# Varying an antibody against 5-carboxymethyl-2-hydroxymuconate isomerase

The target was 5-carboxymethyl-2-hydroxymuconate isomerase, an enzyme from Pseudomonadota. Its binding site consisted mainly of two helical segments and their adjoining loops, together with the amino terminus.

Target sequence: MPHLHMEYTANLPQLDADKALLRFNHALVASGQFSEFDIKSRALKVETFRVGTGLGERGFVHVKLALLSGRSPEIKKQLSQSLLAVLQELCEWPASVELQLAVEIVDIDRESYAKLSFGH

The binder was an antibody Fv, comprising heavy and light variable domains.

Starting sequences: VH: QVQLQQSGPRLVRPSQTLSLTCAISGDSISNSISVWSWIRQSPSRGLEWLGRTIYAVGFRNEYAVSVKSRITVNPDTSRNQFTLQLNSVTPEDTALYYCARRRASDEGNAFDYWGQGTLVTVSS VL: QSALTQPASVSGSPGQSITISCTGTSSDIGNNDDITWYQQHPDKAPKVLLYYVSKRYSGVSSRFSGSKSGNTASLTISGLQAEDQADYHCSSFPSETSIVFGGGTKLTVL

A model of the two together, with the target as the first chain:
Amino acid sequence: MPHLHMEYTANLPQLDADKALLRFNHALVASGQFSEFDIKSRALKVETFRVGTGLGERGFVHVKLALLSGRSPEIKKQLSQSLLAVLQELCEWPASVELQLAVEIVDIDRESYAKLSFGH
Amino acid sequence: QVQLQQSGPRLVRPSQTLSLTCAISGDSISNSISVWSWIRQSPSRGLEWLGRTIYAVGFRNEYAVSVKSRITVNPDTSRNQFTLQLNSVTPEDTALYYCARRRASDEGNAFDYWGQGTLVTVSS
Amino acid sequence: QSALTQPASVSGSPGQSITISCTGTSSDIGNNDDITWYQQHPDKAPKVLLYYVSKRYSGVSSRFSGSKSGNTASLTISGLQAEDQADYHCSSFPSETSIVFGGGTKLTVL
């Protein structure tokens, strides 16, 4: 059951978080790994942040995809690469910001994960 | 009940295009939980996955590296079917061709419904 | 040339247990729980027996069980019956462009 979290620094005004989440969800459906309704994504704008020790204008976007354990390393790599491609193409990133885009894959313990769904 | 019904010619000449159709009932080609695939079987190579299509804001395709330069999978929503086109065939493409479905889910990639199979012979 | 290695044949007598192995790389098997077993009778399409190493598909007898150790997955059939005589295939999903199958094992029930 995938959960996607995007955290991004406040100095990236070109980023439309709602549109970004929809594009991530489309990429996840296209992977053939998840049922469409099960994909849940959210975003958090980070107002207080620092990148390294330098004083230049810096920022980041970090996407974490948490998914049930047992998928192969290659599948997880392909998922992270697909999401990174979406990140790269999301918008015109500001040239004035030294920006890092990253995607992390995290396993959820399959045997202890609990979920309940309602509706038909 | 999901059923996959295959059709297409059983004899193809070398260098021509192999074309097969899989008609779907009991499910929709545009159901984004379903992954629609072609698999072939021969005595020398056994079962071999060829490629698939899935609906995700339009259809998205993935193909096996071994055939990627020659294969196309074409969904048709109006007829609820999908086709396999394999170009430039050789006798090594002689096989029993199946269409098959799997679910996009956390339960893995098992193919739960298969077409009846079409034995395609590539010869002069 | 199949990506997963299975014995070409195995045999057993009614009532006995047999095990069919399926060996691959760490990406195929060792670090990959997306492993499926199929039964195929002559002139029929494969049918799912087990998925995700050991989970039985709906309607599959508890005589069929699965396990994995290192780079080898195993299908065990207990209480062999005549109708178990068939070909058995393993598969795994190491990447989006690579669903791989074993070469198949012909089970003969003597």
């Amino acid at each position: 059951m995938p959960h996607l979290h995007m955290e991004y620094t406040a100095n990236l005004p070109q980023l439309d978080a709602d549109k970004a989440l929809l594009r991530f969800n489309h990429a996840l459906v296209a992977s053939g790994q998840f049922s469409e309704f099960d994909i849940k994504s959210r975003a958090l704008k980070v107002e207080t942040f620092r990148v390294g020790t330098g004083l230049g204008e810096r920022g980041f976007v970090h996407v974490k995809l948490a998914l049930l354990s047992g998928r192969s390393p290659e599948i997880k790599k392909q998922l992270s690469q697909s999401l990174l491609a979406v990140l790269q193409e999301l918008c015109e990133w500001p040239a004035s910001v030294e920006l890092q885009l990253a995607v992390e894959i995290v396993d959820i313990d399959r045997e202890s994960y609990a979920k309940l769904s309602f509706g038909h | 009940q999901v059923q996959l019904q295959q059709s297409g010619p059983r004899l193809v000449r070398p260098s021509q295009t192999l074309s097969l159709t899989c008609a779907i009932s009991g499910d929709s080609i545009s159901n984004s939980i379903s992954v629609w695939s072609w698999i072939r079987q021969s005595p020398s190579r056994g079962l071999e996955w060829l490629g698939r299509t899935i609906y995700a804001v339009g259809f998205r395709n993935e193909y096996a590296v071994s055939v990627k330069s020659r294969i196309t999978v074409n969904p048709d929503t109006s007829r609820n079917q999908f086709t396999l086109q394999l170009n430039s065939v050789t006798p090594e493409d002689t096989a029993l061709y199946y269409c098959a479905r799997r679910r996009a889910s956390d339960e893995g990639n098992a193919f739960d419904y298969w077409g009846q199979g079409t034995l395609v012979t590539v010869s002069s | 040339q199949s990506a997963l290695t299975q014995p070409a044949s195995v045999s057993g007598s009614p009532g006995q247990s047999i095990t069919i192995s399926c060996t691959g790389t760490s990406s195929d098997i060792g670090n990959n729980d997306d492993i499926t077993w199929y039964q195929q009778h002559p002139d029929k399409a494969p049918k799912v027996l087990l998925y995700y190493v050991s989970k039985r598909y709906s309607g599959v007898s508890s005589r069929f069980s699965g396990s994995k150790s290192g780079n080898t997955a195993s299908l065990t059939i207990s209480g062999l019956q005549a109708e178990d005589q068939a070909d058995y295939h393993c598969s795994s999903f190491p990447s989006e462009t690579s669903i791989v199958f074993g070469g198949g094992t012909k089970l003969t029930v003597l």

Residues are numbered sequentially along each chain rather than by an antibody convention. Binder residues are labelled heavy or light, and CDR denotes a complementarity-determining loop. All structures and binding outcomes were computed, not measured. Each trial modified the best design so far, called the baseline, and was compared with it.

## 1. Heavy Arg102Ala + heavy Ala104Met

Following heavy Arg102Ala + heavy Ala104Met, the antibody was predicted to bind far more weakly. In the baseline CDR-H3, heavy Arg102 hydrogen-bonded to the backbone of target Gly32, while heavy Ala104 rested against that glycine and shared a backbone hydrogen bond with target Ser35.

The variant could not be placed reliably on the target. A lost bond or crowding by methionine may have contributed, but the effects were inseparable. Neither mutation was kept.

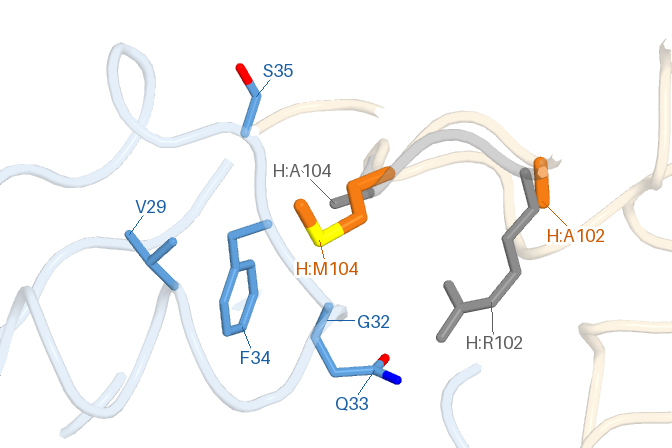
Heavy Arg102Ala + heavy Ala104Met near target Gly32 and Ser35, with old side chains gray, new ones orange and target residues blue. The close-ups each come from a single predicted structure, whose polar contacts are dashed; the text goes by what most predictions agree on, which may be fewer bonds.

## 2. Heavy Ala56Ile + light Asn31Leu

With heavy Ala56Ile + light Asn31Leu, the complex was expected to be far less stable. Heavy Ala56 in CDR-H2 had fitted against target Val29 and Ala30, and light Asn31 in CDR-L1 against target Pro73.

Branched isoleucine may have been too bulky beside the helix, but no dependable model of the complex emerged, and neither mutation could be blamed individually. The baseline stood.

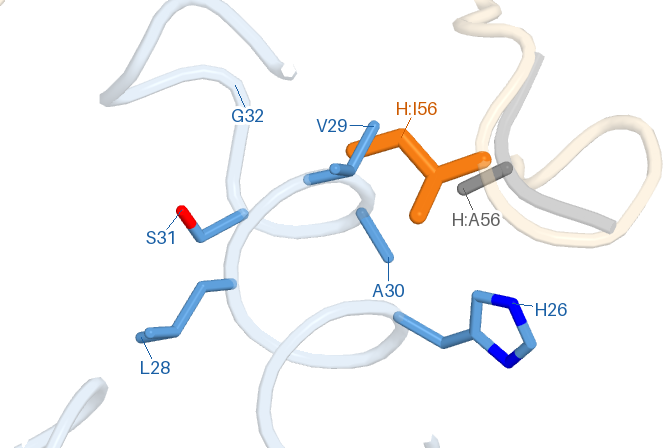
Heavy Ala56Ile, superimposed on the baseline pose, near target His26, Val29 and Ala30.

## 3. Light Ser95Gly

Light Ser95Gly left predicted binding about as tight as before. The CDR-L3 serine had lain against target Glu74, whereas glycine only grazed target Ser72, Glu74, Ile75 and Gln78. Heavy Ile54 also lost its contact with target Ala30. These small packing losses were apparently tolerable, but the mutation was not adopted.

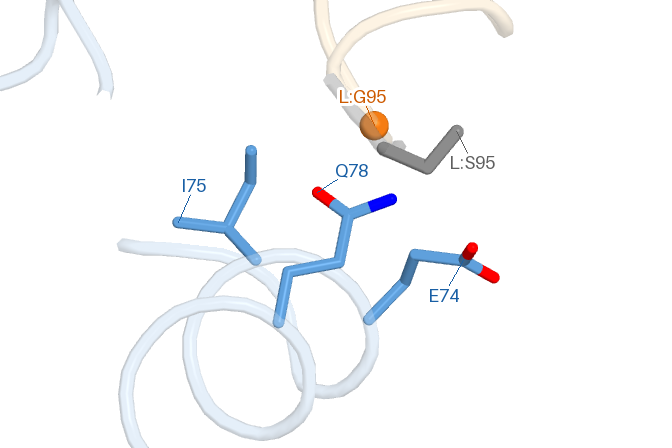
Light Ser95Gly beside target Glu74, Ile75 and Gln78.

## 4. Light Tyr52Gln

The light Tyr52Gln variant was predicted to associate about as readily as the baseline. The CDR-L2 tyrosine had covered target Gly70 and Arg110, hydrogen-bonding to that arginine and to the backbone of target Ser69. Glutamine retained only a glancing contact with target Arg110. The contacts did not explain why this loss cost so little. Tyrosine was retained.

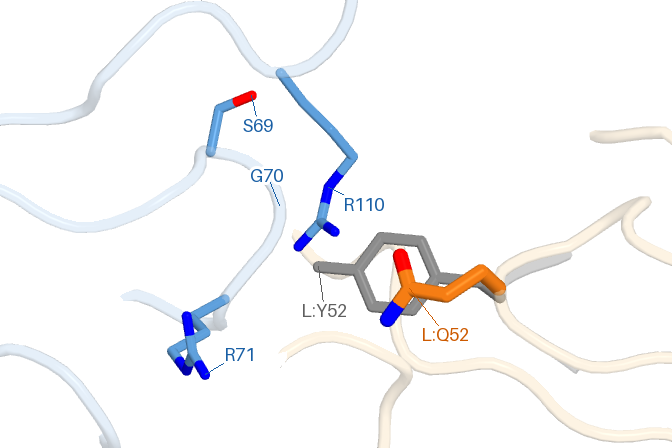
Light Tyr52Gln with target Ser69, Gly70 and Arg110.

## 5. Light Lys55Gln

Light Lys55Gln appeared neutral for computed binding. The CDR-L2 lysine had placed a positive charge near target Arg110, and the uncharged glutamine made no persistent target contact. Separating like charges can help, but any repulsion here was probably weak. The baseline was unchanged.

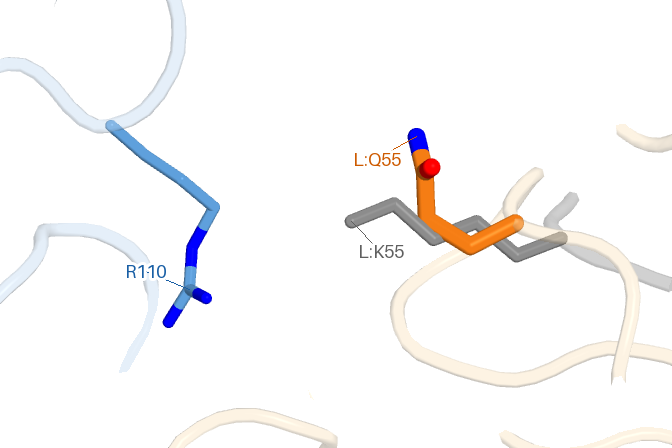
Light Lys55Gln and target Arg110.

## 6. Light Glu96Leu

Introducing light Glu96Leu produced a stronger predicted binder. The CDR-L3 glutamate had contacted target Ile75 and Gln78, with a hydrogen bond from its backbone to the latter. Leucine preserved these interactions and also reached target Ser31 and Gln33, bridging the two main segments of the site.

A nonpolar side chain plausibly suited the surface around target Ile75, adding packing without the cost of partly burying a charge. The variant became the baseline.

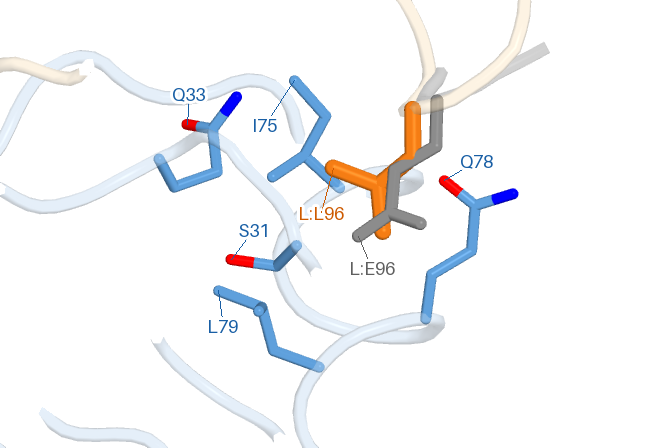
Light Glu96Leu among target Ser31, Gln33, Ile75 and Gln78.

## 7. Light Asn31Glu

After light Asn31Glu, the antibody was predicted to bind about as strongly as before. Both side chains leaned on target Pro73. Proline offers no charged partner, so the added carboxylate presumably had little to gain there. Asparagine stayed.

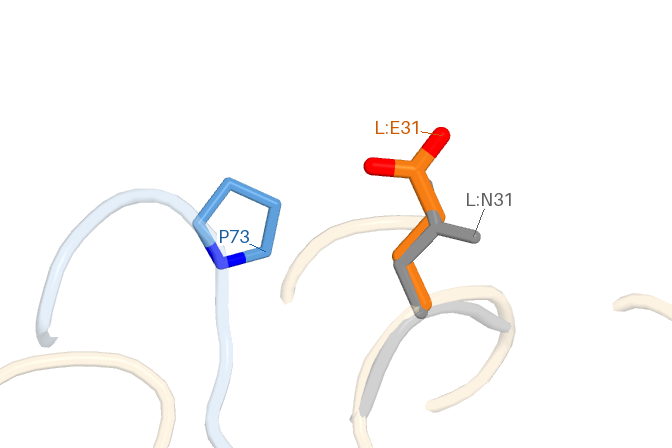
Light Asn31Glu next to target Pro73.

## 8. Light Phe93Leu

With light Phe93Leu in place, the modelled complex was about equally stable. Leucine took over the contact that this CDR-L3 phenylalanine had made with target Ile75, suggesting that an aliphatic group could serve as well as an aromatic ring. The mutation was not carried forward.

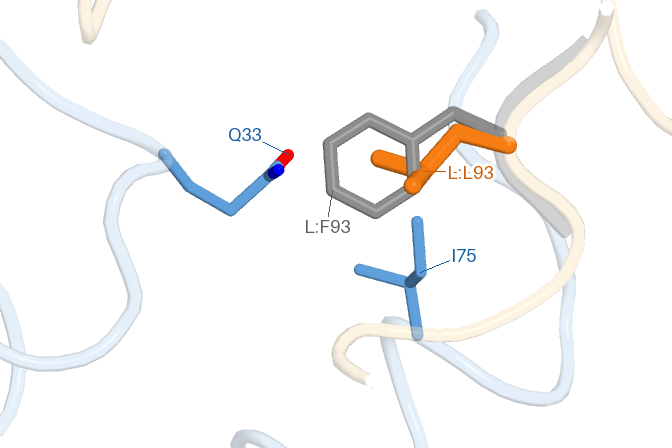
Light Phe93Leu near target Gln33 and Ile75.

## 9. Heavy Arg102Asn

Heavy Arg102Asn was expected to leave binding about as tight as the baseline's. The shorter asparagine lost the hydrogen bond to the backbone of target Gly32 and found no lasting replacement.

That bond therefore seemed dispensable. This cast suspicion on heavy Ala104Met in trial 1, although the different substitution and baseline prevented a firm assignment. Arginine was retained.

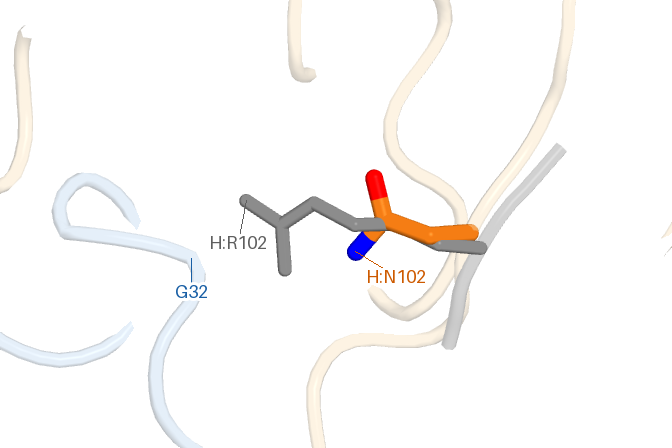
Heavy Arg102Asn beside target Gly32.

## 10. Heavy Asn109Gly

The heavy Asn109Gly variant was predicted to associate more readily. This CDR-H3 asparagine had only brushed target Gly32 and Gln33, and glycine made no sustained contact, so direct interactions did not explain the gain.

Glycine permits backbone angles unfavorable to other residues and may have let the loop settle more comfortably. The mutation joined light Leu96 in the baseline.

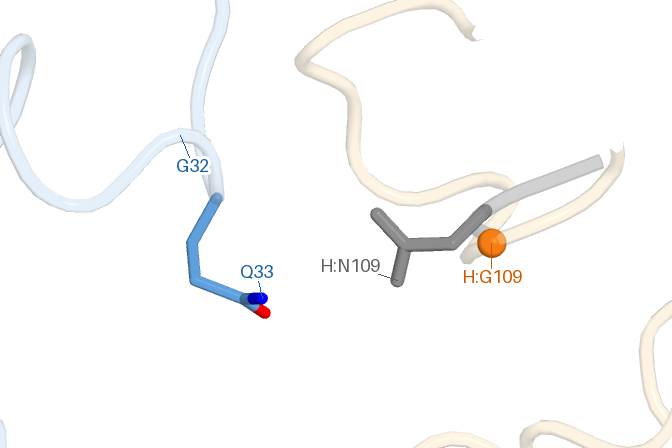
Heavy Asn109Gly with target Gly32 and Gln33.

## 11. Heavy Ile33Ser + light Thr97Asn

Heavy Ile33Ser + light Thr97Asn improved computed binding. In CDR-H1, heavy Ile33 had simply rested against target Ser35, whereas serine formed a hydrogen bond with it. In CDR-L3, light Thr97 had lacked a regular target contact, and asparagine just reached target Gln78. Light Lys55 was also found near the like charge of target Arg110 again.

Giving a target hydroxyl a polar partner was a plausible source of the gain, but neither mutation was tested alone. Both entered the baseline.

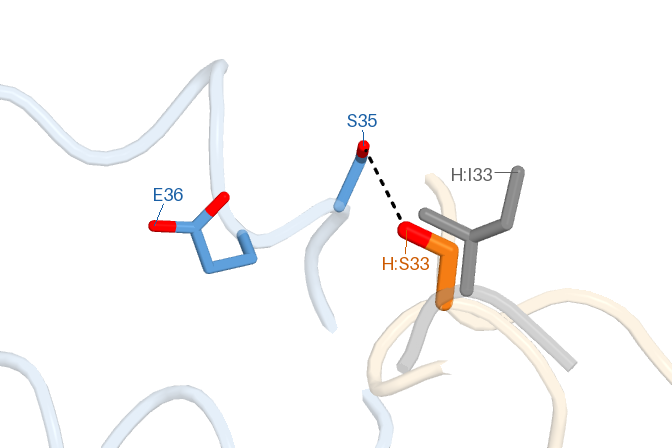
Heavy Ile33Ser near target Ser35 and Glu36.

## 12. Heavy Asp106Trp

Swapping in heavy Asp106Trp gave a weaker predicted binder. The CDR-H3 aspartate had formed a salt bridge with target Arg71 and contacted target Leu68. It had also hydrogen-bonded to the backbone of target Met1 and, through its own backbone, to target Arg110.

Tryptophan exchanged those polar interactions for packing against target Met1, Asp38, Leu68, Tyr113 and Lys115, with a backbone hydrogen bond to target Asp38. Nearby, heavy Arg102 lost its bond to target Gly32, and heavy Ala104 traded its interactions with target Gly32 and Ser35 for contact with target Phe34. Broader packing apparently could not repay the lost charge pairing and disturbed loop. Aspartate stayed.

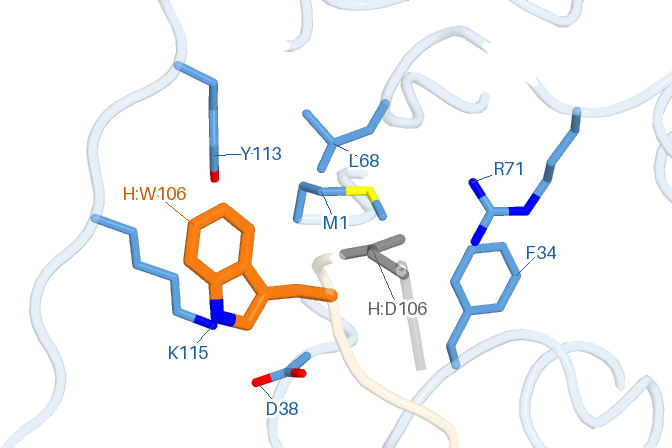
Heavy Asp106Trp among target Met1, Asp38, Leu68, Arg71, Tyr113 and Lys115.

## 13. Heavy Asp106Ser

Following heavy Asp106Ser, predicted binding was weaker. Serine kept a hydrogen bond to the backbone of target Met1, added one to target Asp38 and bonded through its backbone to target Arg71. The backbone of heavy Glu107 took over the bond to target Arg110.

The salt bridge, however, was gone. Since both a large and a small neutral replacement fared worse, the negative charge probably mattered. The baseline was kept.

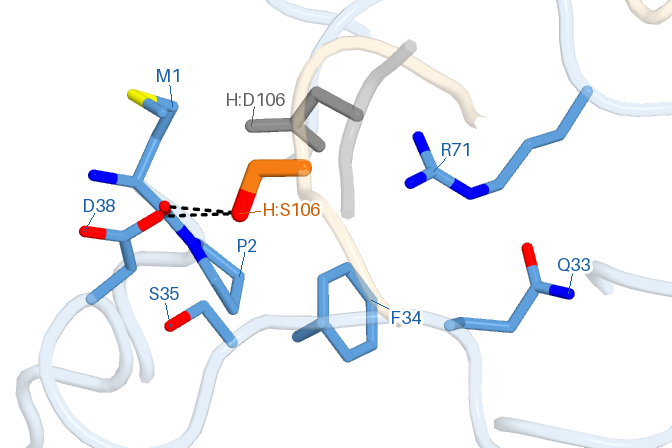
Heavy Asp106Ser with target Met1, Asp38 and Arg71.

## 14. Heavy Ala104Gln + light Leu96Ser

On acquiring heavy Ala104Gln + light Leu96Ser, the antibody was expected to form a far less stable complex. Heavy Gln104 preserved alanine's interactions and added contact with target Gln33. Light Ser96 hydrogen-bonded to target Gln78 but gave up leucine's packing against target Ser31, Gln33, Ile75 and Gln78.

Although some packing appeared elsewhere, heavy Arg52 and Arg102 lost their bonds to the backbones of target Ser31 and Gly32, respectively, and light Tyr52 lost contact with target Gly70. Removing the leucine bridge and enlarging the alanine could both have contributed. Neither mutation was kept.

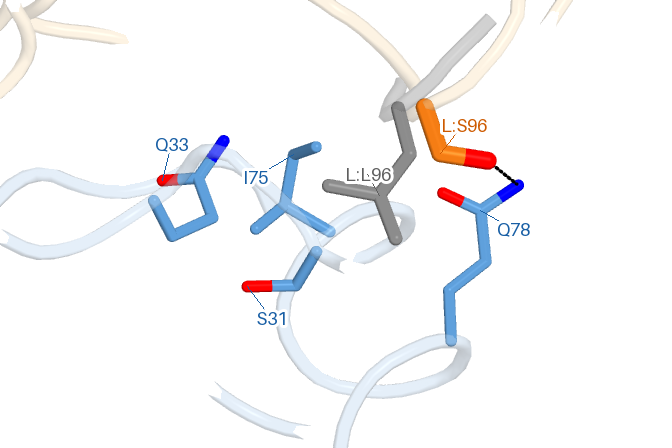
Light Leu96Ser near target Ser31, Gln33, Ile75 and Gln78.

## 15. Light Ser95Lys

Light Ser95Lys seemed to make little difference to predicted binding. Like serine, lysine lay against target Glu74, and no salt bridge formed despite the opposite charges. Together with the glycine variant, this suggested a permissive position. Serine remained.

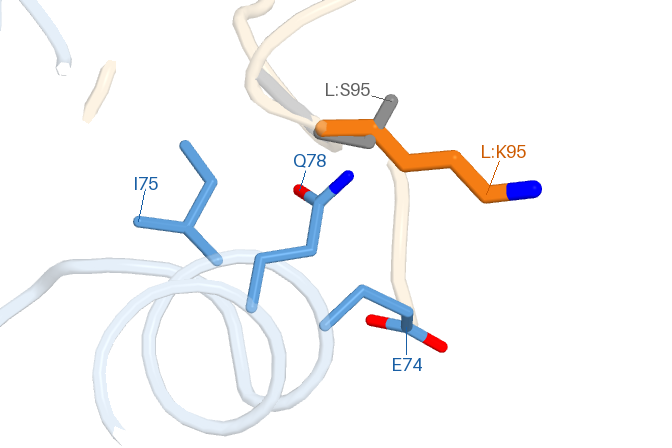
Light Ser95Lys beside target Glu74, Ile75 and Gln78.

## 16. Heavy Ser105Gln

The heavy Ser105Gln variant was predicted to associate less readily. The CDR-H3 serine had only skimmed target Gln33, Phe34, Ser35 and Arg71. Glutamine pressed against target Gln33 and formed backbone-to-backbone hydrogen bonds with target Gly32 and Gln33, while its neighbors also gained contacts.

However, hydrogen bonds from heavy Ser33, Arg52 and Arg102 to target Ser35, Ser31 and Gly32, respectively, disappeared. The larger residue seemingly shifted the fit at the expense of existing interactions. The mutation was set aside.

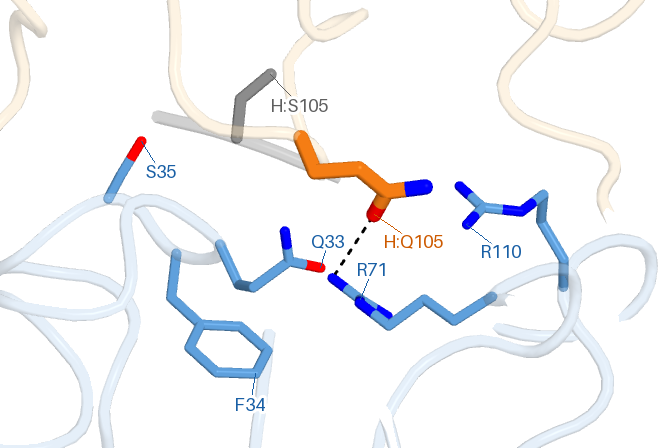
Heavy Ser105Gln among target Gln33, Phe34, Ser35 and Arg71.

## The final design and the target's preferences

The best design carried heavy Ile33Ser + heavy Asn109Gly + light Glu96Leu + light Thr97Asn. Its predicted binding was far better than that of the starting antibody, and its interface was modelled with confidence.

Final sequences: VH: QVQLQQSGPRLVRPSQTLSLTCAISGDSISNSSSVWSWIRQSPSRGLEWLGRTIYAVGFRNEYAVSVKSRITVNPDTSRNQFTLQLNSVTPEDTALYYCARRRASDEGGAFDYWGQGTLVTVSS VL: QSALTQPASVSGSPGQSITISCTGTSSDIGNNDDITWYQQHPDKAPKVLLYYVSKRYSGVSSRFSGSKSGNTASLTISGLQAEDQADYHCSSFPSLNSIVFGGGTKLTVL

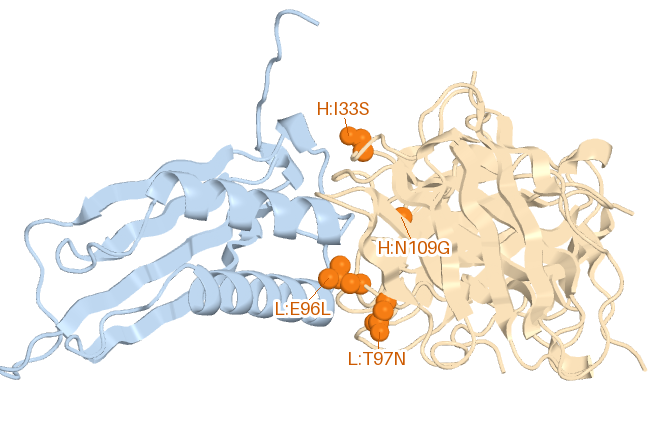
The final complex, with the target pale blue, the binder pale orange and side chains differing from the start as orange spheres.

The predictions favored two side chains most clearly: a negatively charged heavy Asp106 paired with target Arg71, and a nonpolar light Leu96 spanning target Ser31, Gln33, Ile75 and Gln78. They also favored glycine at heavy 109 and, as a pair, the polar heavy Ser33 and light Asn97. Around these, CDR-H2 lay along target His26, Val29 and Ala30, while CDR-L1 met target Gly70, Ser72 and Pro73. Light positions 31, 52, 55, 93 and 95 and heavy position 102 tolerated the single mutations tried.

The predictions argued against removing the charge at heavy 106 or enlarging heavy Ser105. Keeping alanine at heavy 56 and 104 also appeared prudent, although larger residues there were tested only alongside other mutations. Overall, the modelled site preferred compact residues beside its Gly32 to Ser35 loop, and new contacts that displaced the hydrogen bonds there were best avoided.